# Fitting a nanobody to a mango lipid-transfer-like protein

The surface this nanobody covers is a patch of helices and loops on a non-specific lipid-transfer protein-like target from Mangifera indica. It offers hydrophobic side chains, charged groups and exposed backbone.

Target sequence: MNRLIGLLTILAFLTRPALTAPSCSTVKQQLVPCLGFIKDITDRPSDSCCSGTKEIGDQTKTQGDRQAICECLKNILAVAGTYDKNRIPQIPKTCGVPISLPPIDSSTDCSEAITEYVF

Starting binder: EVQLVESGGGLVQPGGSLRLSCAASGRTSRIEVMAWFRQAPGQEREFVAGIDFGFGAPLYADSVRGRFTNSRDNSKNTLYLQMNSLRAEDTAVYYCAARLPSRDRNIPGLRRLSYWGQGTLVTVSS

Backbone model:
Amino acid sequence: MNRLIGLLTILAFLTRPALTAPSCSTVKQQLVPCLGFIKDITDRPSDSCCSGTKEIGDQTKTQGDRQAICECLKNILAVAGTYDKNRIPQIPKTCGVPISLPPIDSSTDCSEAITEYVF
Amino acid sequence: EVQLVESGGGLVQPGGSLRLSCAASGRTSRIEVMAWFRQAPGQEREFVAGIDFGFGAPLYADSVRGRFTNSRDNSKNTLYLQMNSLRAEDTAVYYCAARLPSRDRNIPGLRRLSYWGQGTLVTVSS
């Protein structure tokens, strides 16, 4: 009885969409605080930028997840105006998030763009 | 080629509110970022709030998020900073700054807000 109830509870967790990549609107919302840094307005990512980066990193487990996030970032940044793409890789390093981001612009090949970075 | 004039500073009690204005004149159609910075005595200048005209989203320092709101008027020549729930640590000279598109991509870290106003003093004291 208790093992069957526990299996149903575990199955309910496994059927929740908590393991899918976040939507592009969620990625945008979480990473908007990083714009000040990548646009060279501030010298460091804010705490809000780091928190958003960690949240996205925690939800990015497969190569398909990484590729979807990279494509999403390309689209978000296409309307961002002038920014320093070389600041993008600095964000996870500075924030202590174990992912590696390339510089991202319209020419970025997202099929190989994001790998796990263990600090 | 762009001039920025701040106004609206003054003396206010803790918990009070002020609204700062930054009027831009000159070649304002090329401005891509407008921002507020502040500098307290003995402190480095720090970012407070800004808006990127291409992306359109407001940007805030963590210390002011939820208390300060920036906005633009319909002409897009004036940036406002509504400051609520003011605290003594908000005491500073507040500067408006603007960036036009960078034309020198060979210099890394071009964070240049190339145009700066003269500042307006905000004092939060009982």

Numbering is sequential along each chain. Every structure and binding outcome here is computed, so each is a plausible guess and none is a measurement.

At the start, the binder's CDR1 touches target Thr82, CDR2 meets target Lys39 and a hydrophobic patch around Leu35 and Val79, and CDR3 reaches target Lys39 and Asp40. Framework residues lie against target Ile41, Thr42 and Ser46 to Ser48. Each candidate carries binder mutations and is compared with the parent sequence, the best design so far.

## Candidate 1: tyrosine in place of Glu32, leucine in place of Gly54, histidine in place of Asn106, tyrosine in place of Leu113

Glu32 hydrogen-bonds to target Thr82, Gly54 grazes target Val79, and the others make no lasting contact. Do these mutations disrupt association?

Result: Yes, predicted association suffers badly, and the parent stays. No reliable pose emerges, so contacts cannot explain the loss.

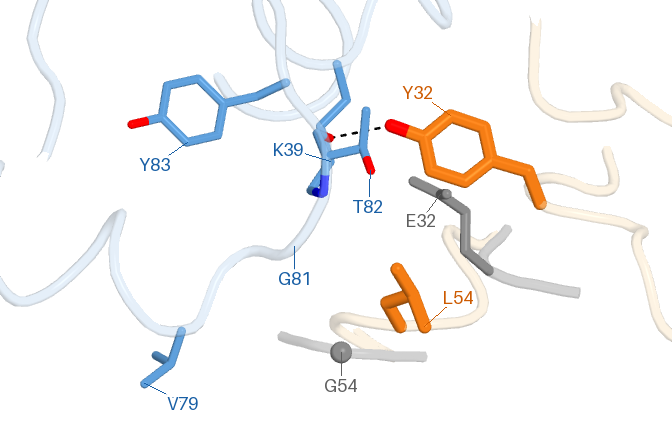
Tyr32 and Leu54 near target Lys39, Val79 and Thr82, with old side chains gray, new ones orange and target residues blue. In every panel, a dashed line is a polar contact in that particular model; the description keeps to bonds found in a majority of the models.

## Candidate 2: leucine in place of Phe55, leucine in place of Ser102, lysine in place of Arg105

Phe55 rests against target Lys28, Val32, Leu35, Ile76 and Val79. Ser102 has no stable contact, and Arg105 brushes target Thr82 and Tyr83. Should this candidate be prioritized?

Result: Yes, predicted binding rises greatly, and it becomes the parent sequence. Leu55 nestles among target Leu35, Ile76, Val79 and Ala80, Leu102 meets target Thr82, and Lys105 has no settled partner. Better hydrophobic fit may help, though no mutation is isolated.

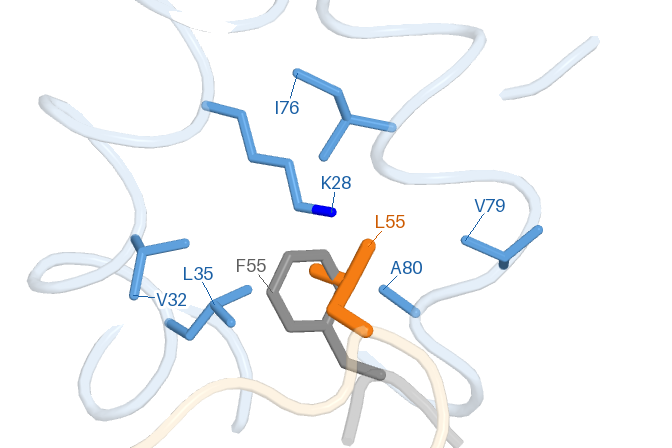
Leucine in place of Phe55 beside target Leu35, Ile76, Val79 and Ala80.

## Candidate 3: aspartate in place of Glu32, glutamine in place of Pro101

Glu32 contacts target Gly81 and hydrogen-bonds to Thr82, which Pro101 skims. Is this change favourable?

Result: Yes, it is predicted to be favourable, and both mutations carry forward. Asp32 keeps a hydrogen bond to the target's Thr82 backbone and gains a salt bridge with Lys39, while Gln101 stays peripheral. The shorter acid may place its charge better.

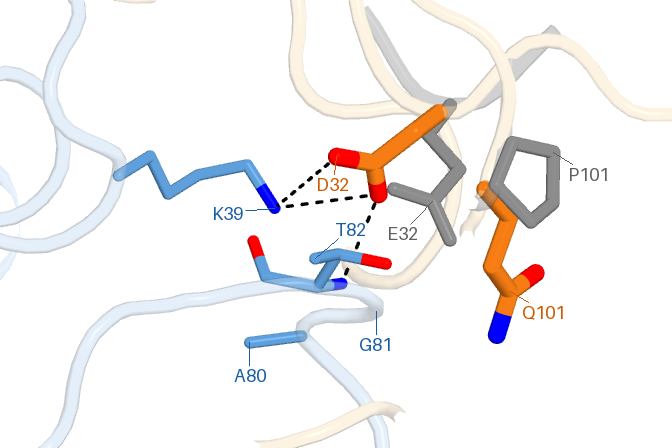
Asp32 and Gln101 near target Lys39, Gly81 and Thr82.

## Candidate 4: proline in place of Asp52, phenylalanine in place of Leu102, threonine in place of Leu110

Asp52 forms a salt bridge with target Lys39. Leu102 contacts target Thr82, and Leu110 spans target Lys39, Asp40, Thr82 and Tyr83. What do these mutations do to binding?

Result: They greatly weaken predicted binding, so the parent stays. The complex cannot be modelled confidently. Proline removes an acid and constrains the backbone, either of which could contribute.

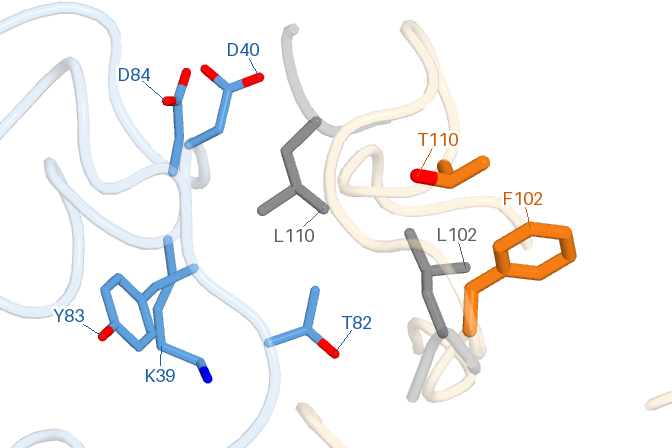
Thr110 and Phe102 overlaid on the parent's pose near target Lys39, Asp40 and Thr82.

## Candidate 5: glutamine in place of Gly54, methionine in place of Leu55

Gly54 grazes target Val79, while Leu55 sits against target Ile76, Val79 and Ala80. Is the pair expected to enhance or reduce affinity?

Result: A large reduction is expected, and neither is kept. Gln54 meets target Ala80 and Gly81, while Met55 reaches target Lys28 and Leu35 but loses Val79. Longer side chains may fit this patch poorly.

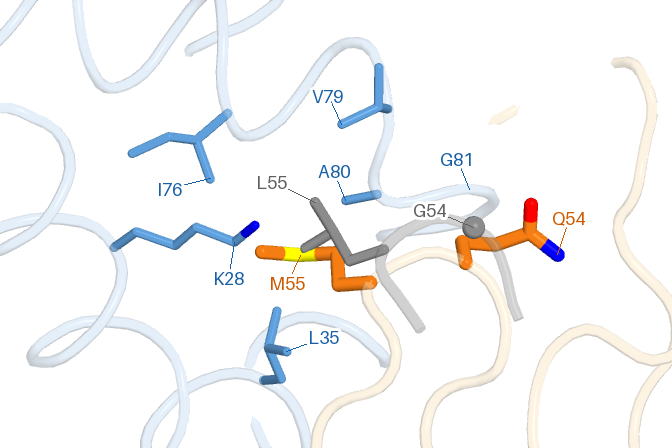
Met55 and Gln54 beside target Leu35, Ile76, Val79 and Ala80.

## Candidate 6: glutamate in place of Asp52, lysine in place of Pro58

Asp52 touches target Leu35 and pairs with Lys39, and Pro58 brushes target Val32. Does this pair disrupt association?

Result: No, predicted association is essentially unaffected, and the parent stays. Glu52 preserves both contacts, while Lys58 finds no partner. Either acid appears able to serve target Lys39.

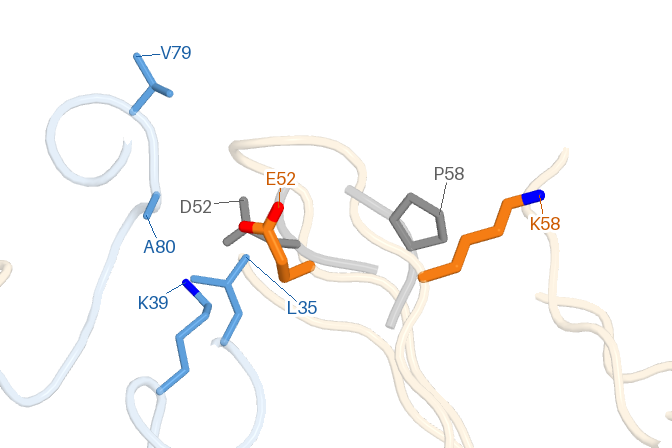
Glu52 and Lys58 with target Leu35, Lys39, Val79 and Ala80.

## Candidate 7: tyrosine in place of Asp32, tyrosine in place of Lys105, proline in place of Leu110, glutamine in place of Arg112

Asp32 pairs with target Lys39, and Arg112 with target Asp43. In this parent, Lys105 hydrogen-bonds to the target backbone at Ala78 and Tyr83, and Leu110 spans target Lys39, Asp40, Thr82 and Tyr83. Does this candidate deserve priority?

Result: No, predicted binding falls sharply, and it is dropped. There is no dependable pose to inspect, though removing both salt-bridging side chains is a plausible cost.

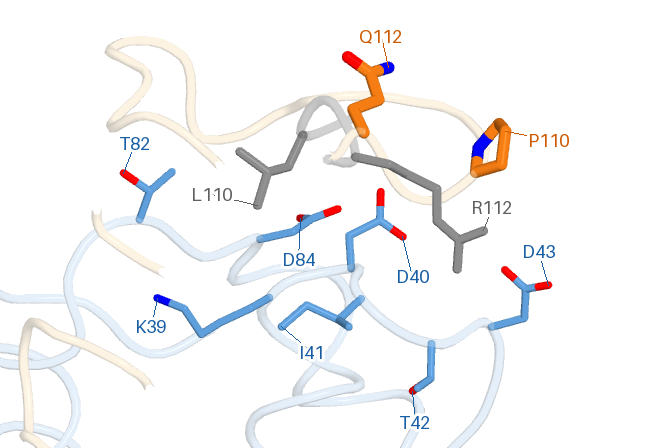
Pro110 and Gln112 overlaid on the parent's pose near target Lys39, Asp40 and Asp43.

## Candidate 8: serine in place of Asp52, tyrosine in place of Leu102

Asp52 contacts target Leu35 and pairs with Lys39, while Leu102 holds target Thr82 through packing and a backbone hydrogen bond. Are these mutations favourable?

Result: No, they are predicted to be unfavourable, and the parent stays. Tyr102 keeps its predecessor's contacts. Ser52 still touches target Lys39 but cannot form a salt bridge, the likelier cause.

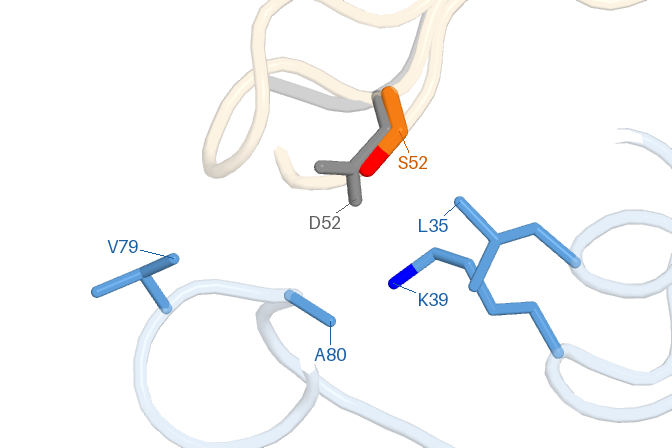
Serine in place of Asp52 beside target Leu35 and Lys39.

## Candidate 9: serine in place of Asp52, glycine in place of Pro58, valine in place of Leu59

Asp52 pairs with target Lys39, Pro58 skims target Val32, and Leu59 leans on target Leu35. What happens to binding?

Result: It weakens in the prediction, and nothing carries forward. Gly58 and Val59 keep similar contacts, but Ser52 only grazes the target, and binder Leu110 loses much of its packing. The missing acid is again a suspect.

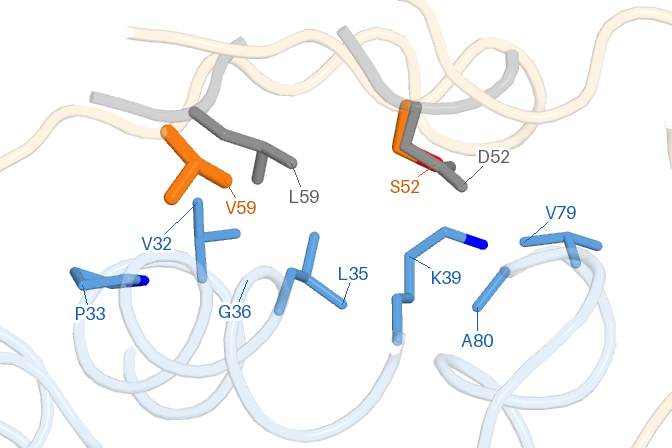
Val59 and Ser52 near target Val32, Leu35 and Lys39.

## Candidate 10: methionine in place of Val33, methionine in place of Asp52, tyrosine in place of Lys105, tyrosine in place of Leu110

Val33 touches target Ile41, and Asp52 pairs with target Lys39. Lys105 and Leu110 both contact the target loop around Tyr83. Should affinity be enhanced or reduced?

Result: It is expected to be greatly reduced, so the parent stays. The methionines keep the packing, but both tyrosines largely disengage, and target Lys39 loses its salt bridges to binder positions 32 and 52. Packing apparently cannot replace these polar contacts.

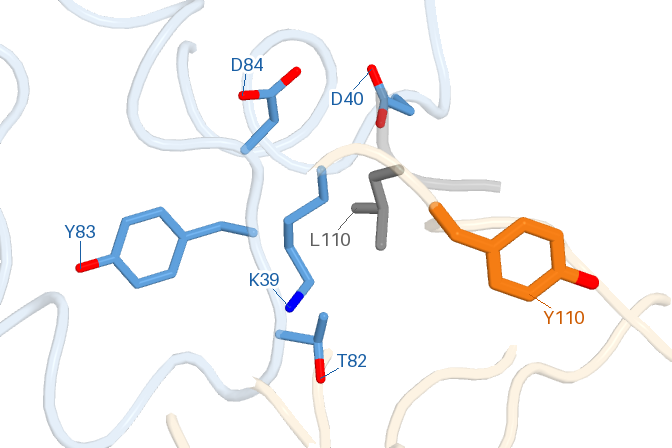
Tyrosine in place of Leu110 near target Lys39, Asp40, Thr82 and Tyr83.

## Candidate 11: serine in place of Leu55, isoleucine in place of Leu59, tyrosine in place of Arg111

Leu55 covers target Ile76, Val79 and Ala80, Leu59 touches target Leu35, and Arg111 has no regular partner. Is association disrupted?

Result: Yes, severely in the model, and the candidate is dropped. Ile59 adds target Gly36 and Tyr111 meets target Thr82, but Ser55 scarcely reaches the hydrophobic patch, and binder Asp32 loses its salt bridge. Serine is probably too small and polar here.

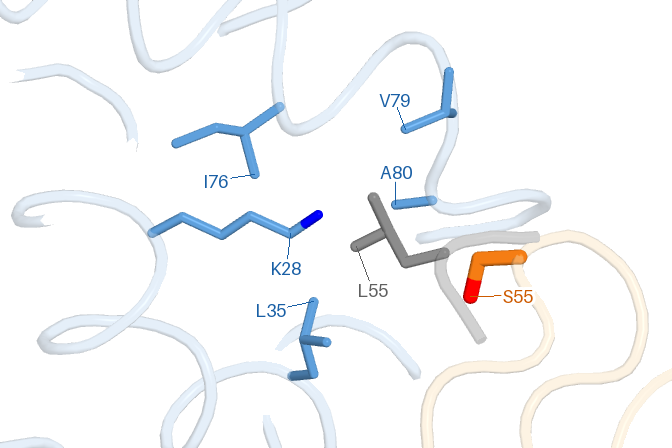
Serine in place of Leu55 beside target Ile76, Val79 and Ala80.

## Candidate 12: glycine in place of Asp52, glutamine in place of Ile107, alanine in place of Pro108, threonine in place of Arg112

Asp52 and Arg112 pair with target Lys39 and Asp43, respectively. Ile107 and Pro108 brush the target near Asp84. Should this one be prioritized?

Result: No, predicted binding drops steeply, and the parent stays. The pose shifts, with Gln107 hydrogen-bonding to target Tyr83's backbone and Thr112 touching target Asp40. The salt bridges from binder positions 32, 52 and 112 vanish, which may explain the fall.

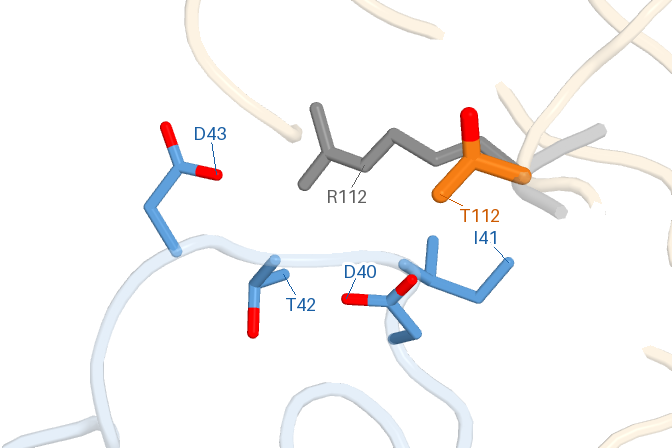
Threonine in place of Arg112 near target Asp40, Ile41 and Asp43.

## Candidate 13: glutamate in place of Asp52, aspartate in place of Gly56, proline in place of Arg103, glutamate in place of Asp104

Asp52 contacts target Leu35 and pairs with Lys39. The others have no consistent target contact. Is this combination favourable?

Result: Yes, the prediction is favourable, and it becomes the parent sequence. Glu52 keeps the salt bridge, reaches target Ala80 and hydrogen-bonds to the target's Gly81 backbone. Asp56 and Pro103 stay clear, Glu104 skims target Thr82, and binder Lys105 gains packing. Because Glu52 brings no gain in candidate 6, its companions may matter, perhaps by shaping the loops.

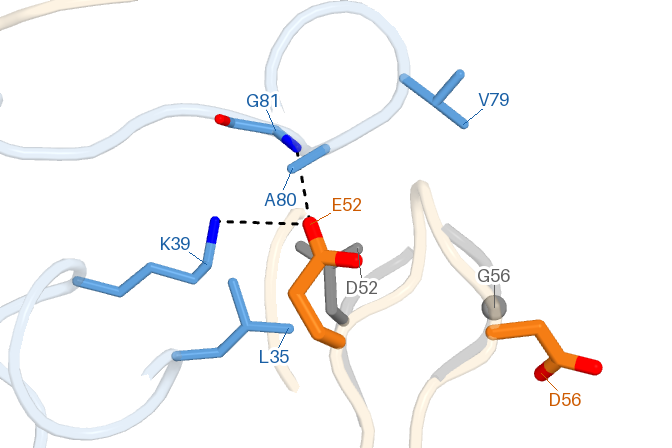
Glu52 and Asp56 near target Leu35, Lys39, Ala80 and Gly81.

## Candidate 14: glutamine in place of Glu52, phenylalanine in place of Leu55, histidine in place of Arg112

Glu52 pairs with target Lys39, Leu55 covers target Leu35, Ile76, Val79 and Ala80, and Arg112 now only brushes target Asp40. What does this set do to binding?

Result: Predicted binding becomes much weaker, and the parent stays. Phe55 adds target Lys28 and Val32, and His112 remains marginal. Gln52 hydrogen-bonds to target Ala80's backbone but forms no salt bridge. Glutamine resembles glutamate in shape, suggesting that charge matters, although Phe55 may share the blame.

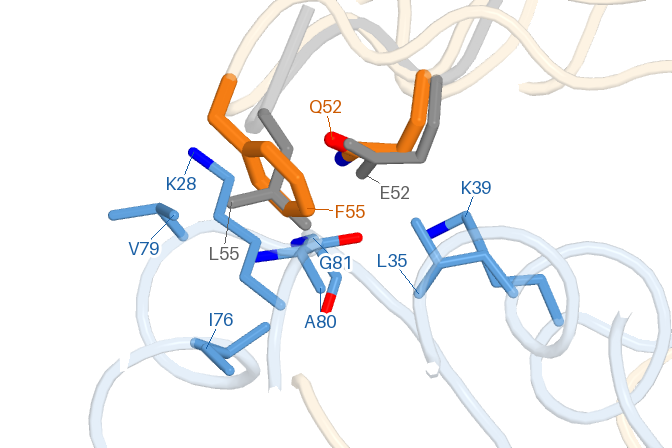
Phe55 and Gln52 beside target Leu35, Lys39, Val79 and Ala80.

## Candidate 15: threonine in place of Asp32, phenylalanine in place of Leu55, asparagine in place of Leu59, serine in place of Glu104

Asp32 pairs with target Lys39, both leucines contact target Leu35, and Glu104 grazes target Thr82. Is this expected to enhance or reduce affinity?

Result: A large reduction is expected, and nothing is kept. No trustworthy pose results, leaving the loss of an acid and altered hydrophobic packing as possibilities only.

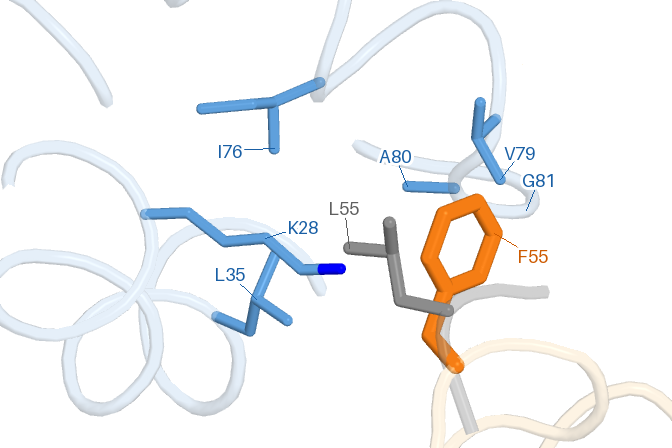
Phenylalanine in place of Leu55, overlaid on the parent's pose near target Leu35, Ile76 and Val79.

## Candidate 16: asparagine in place of Leu102, asparagine in place of Leu110

Both leucines touch target Thr82, and Leu110 also meets target Lys39, Asp40 and Tyr83. Do these mutations disrupt association?

Result: No, predicted association holds about steady, and the parent stays. Asn102 retains the packing and backbone hydrogen bond to target Thr82, while Asn110 makes only glancing contact. Neither position seems to require a hydrophobic side chain.

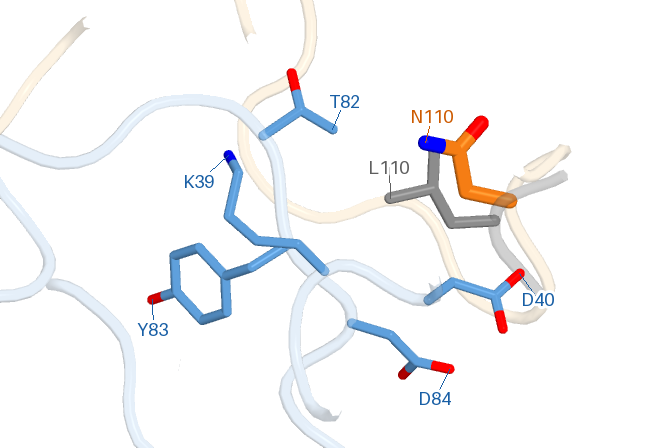
Asparagine in place of Leu110 near target Lys39, Asp40, Thr82 and Tyr83.

## Candidate 17: arginine in place of Lys105, phenylalanine in place of Ile107, valine in place of Leu110

Lys105 hydrogen-bonds to the target backbone at Leu77, Ala78, Ala80 and Tyr83. Ile107 pairs backbones with target Tyr83, and it and Leu110 touch target Thr82. Is this candidate a priority?

Result: Not particularly, since predicted binding is about unchanged, and the parent stays. Arg105 keeps most of those bonds, Phe107 keeps the backbone pairing, and Val110 still touches target Thr82. Either basic residue plausibly suits the exposed carbonyls at this helix end.

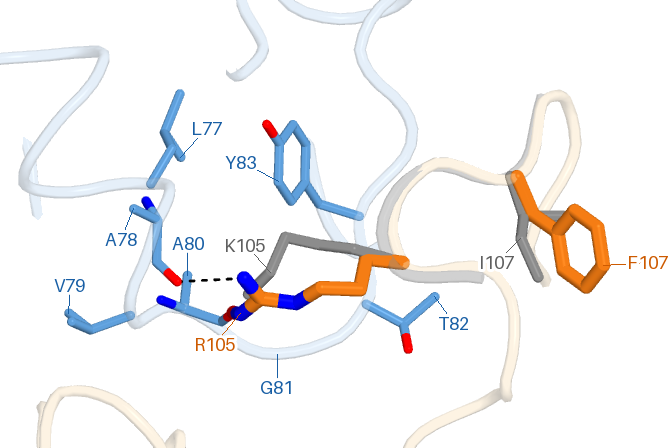
Arg105 and Phe107 near target Leu77, Ala78, Ala80 and Tyr83.

## Candidate 18: phenylalanine in place of Ala57, serine in place of Leu102, serine in place of Pro108

Ala57 brushes target Val32 and Leu35, Leu102 holds target Thr82, and Pro108 skims target Asp84 and Asn86. Is the change favourable?

Result: No, it is predicted to be unfavourable, and the parent stays. Both serines preserve the old contacts. Phe57 settles against target Val32 while binder Leu55 loses target Leu35, so the ring may disturb nearby packing, though the cause is not isolated.

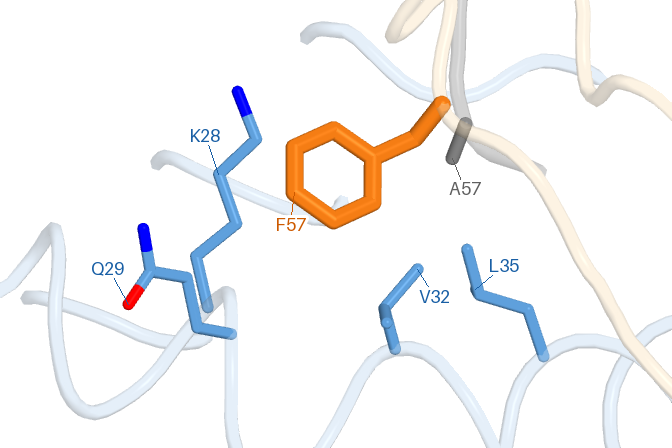
Phenylalanine in place of Ala57 near target Lys28, Val32 and Leu35.

## What this target wants from a binder

The best design is candidate 13, which also inherits the mutations of candidates 2 and 3. It has a confidently modelled interface and is predicted to bind far better than the start.

Final binder: EVQLVESGGGLVQPGGSLRLSCAASGRTSRIDVMAWFRQAPGQEREFVAGIEFGLDAPLYADSVRGRFTNSRDNSKNTLYLQMNSLRAEDTAVYYCAARLQLPEKNIPGLRRLSYWGQGTLVTVSS

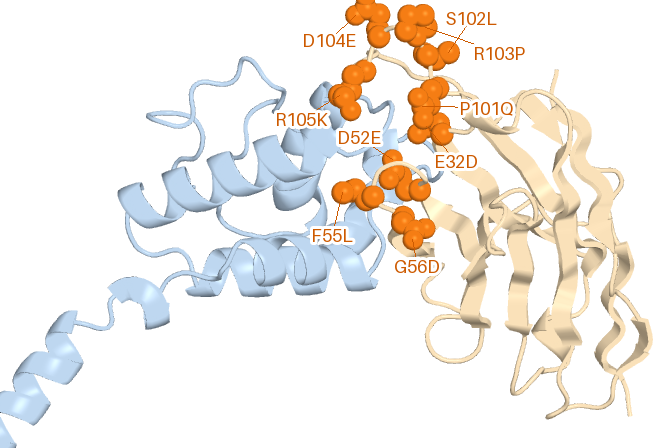
The whole final complex, with the target pale blue, the binder pale orange and side chains that differ from the start as orange spheres.

The predictions favour acids at binder positions 32 and 52, both paired with target Lys39. Aspartate suits 32, and either acid serves at 52. They also favour leucine at binder position 55, against target Leu35, Ile76, Val79 and Ala80, with Leu59 alongside.

In CDR3, lysine or arginine at 105 suits the target backbone around Ala78. Binder positions 102 and 107 bond to target Thr82 and Tyr83 through their backbones, which may explain their tolerance of some substitutions, and 110 also accepts asparagine or valine. Framework Phe37 and Phe47 cover target Ile41 in the final model, though neither is tested.

The predictions argue against removing either acid, enlarging binder Gly54, or putting serine, methionine or phenylalanine at 55 or tyrosine at 105. Since the mutations always come in groups, these preferences are inferences from the overall pattern.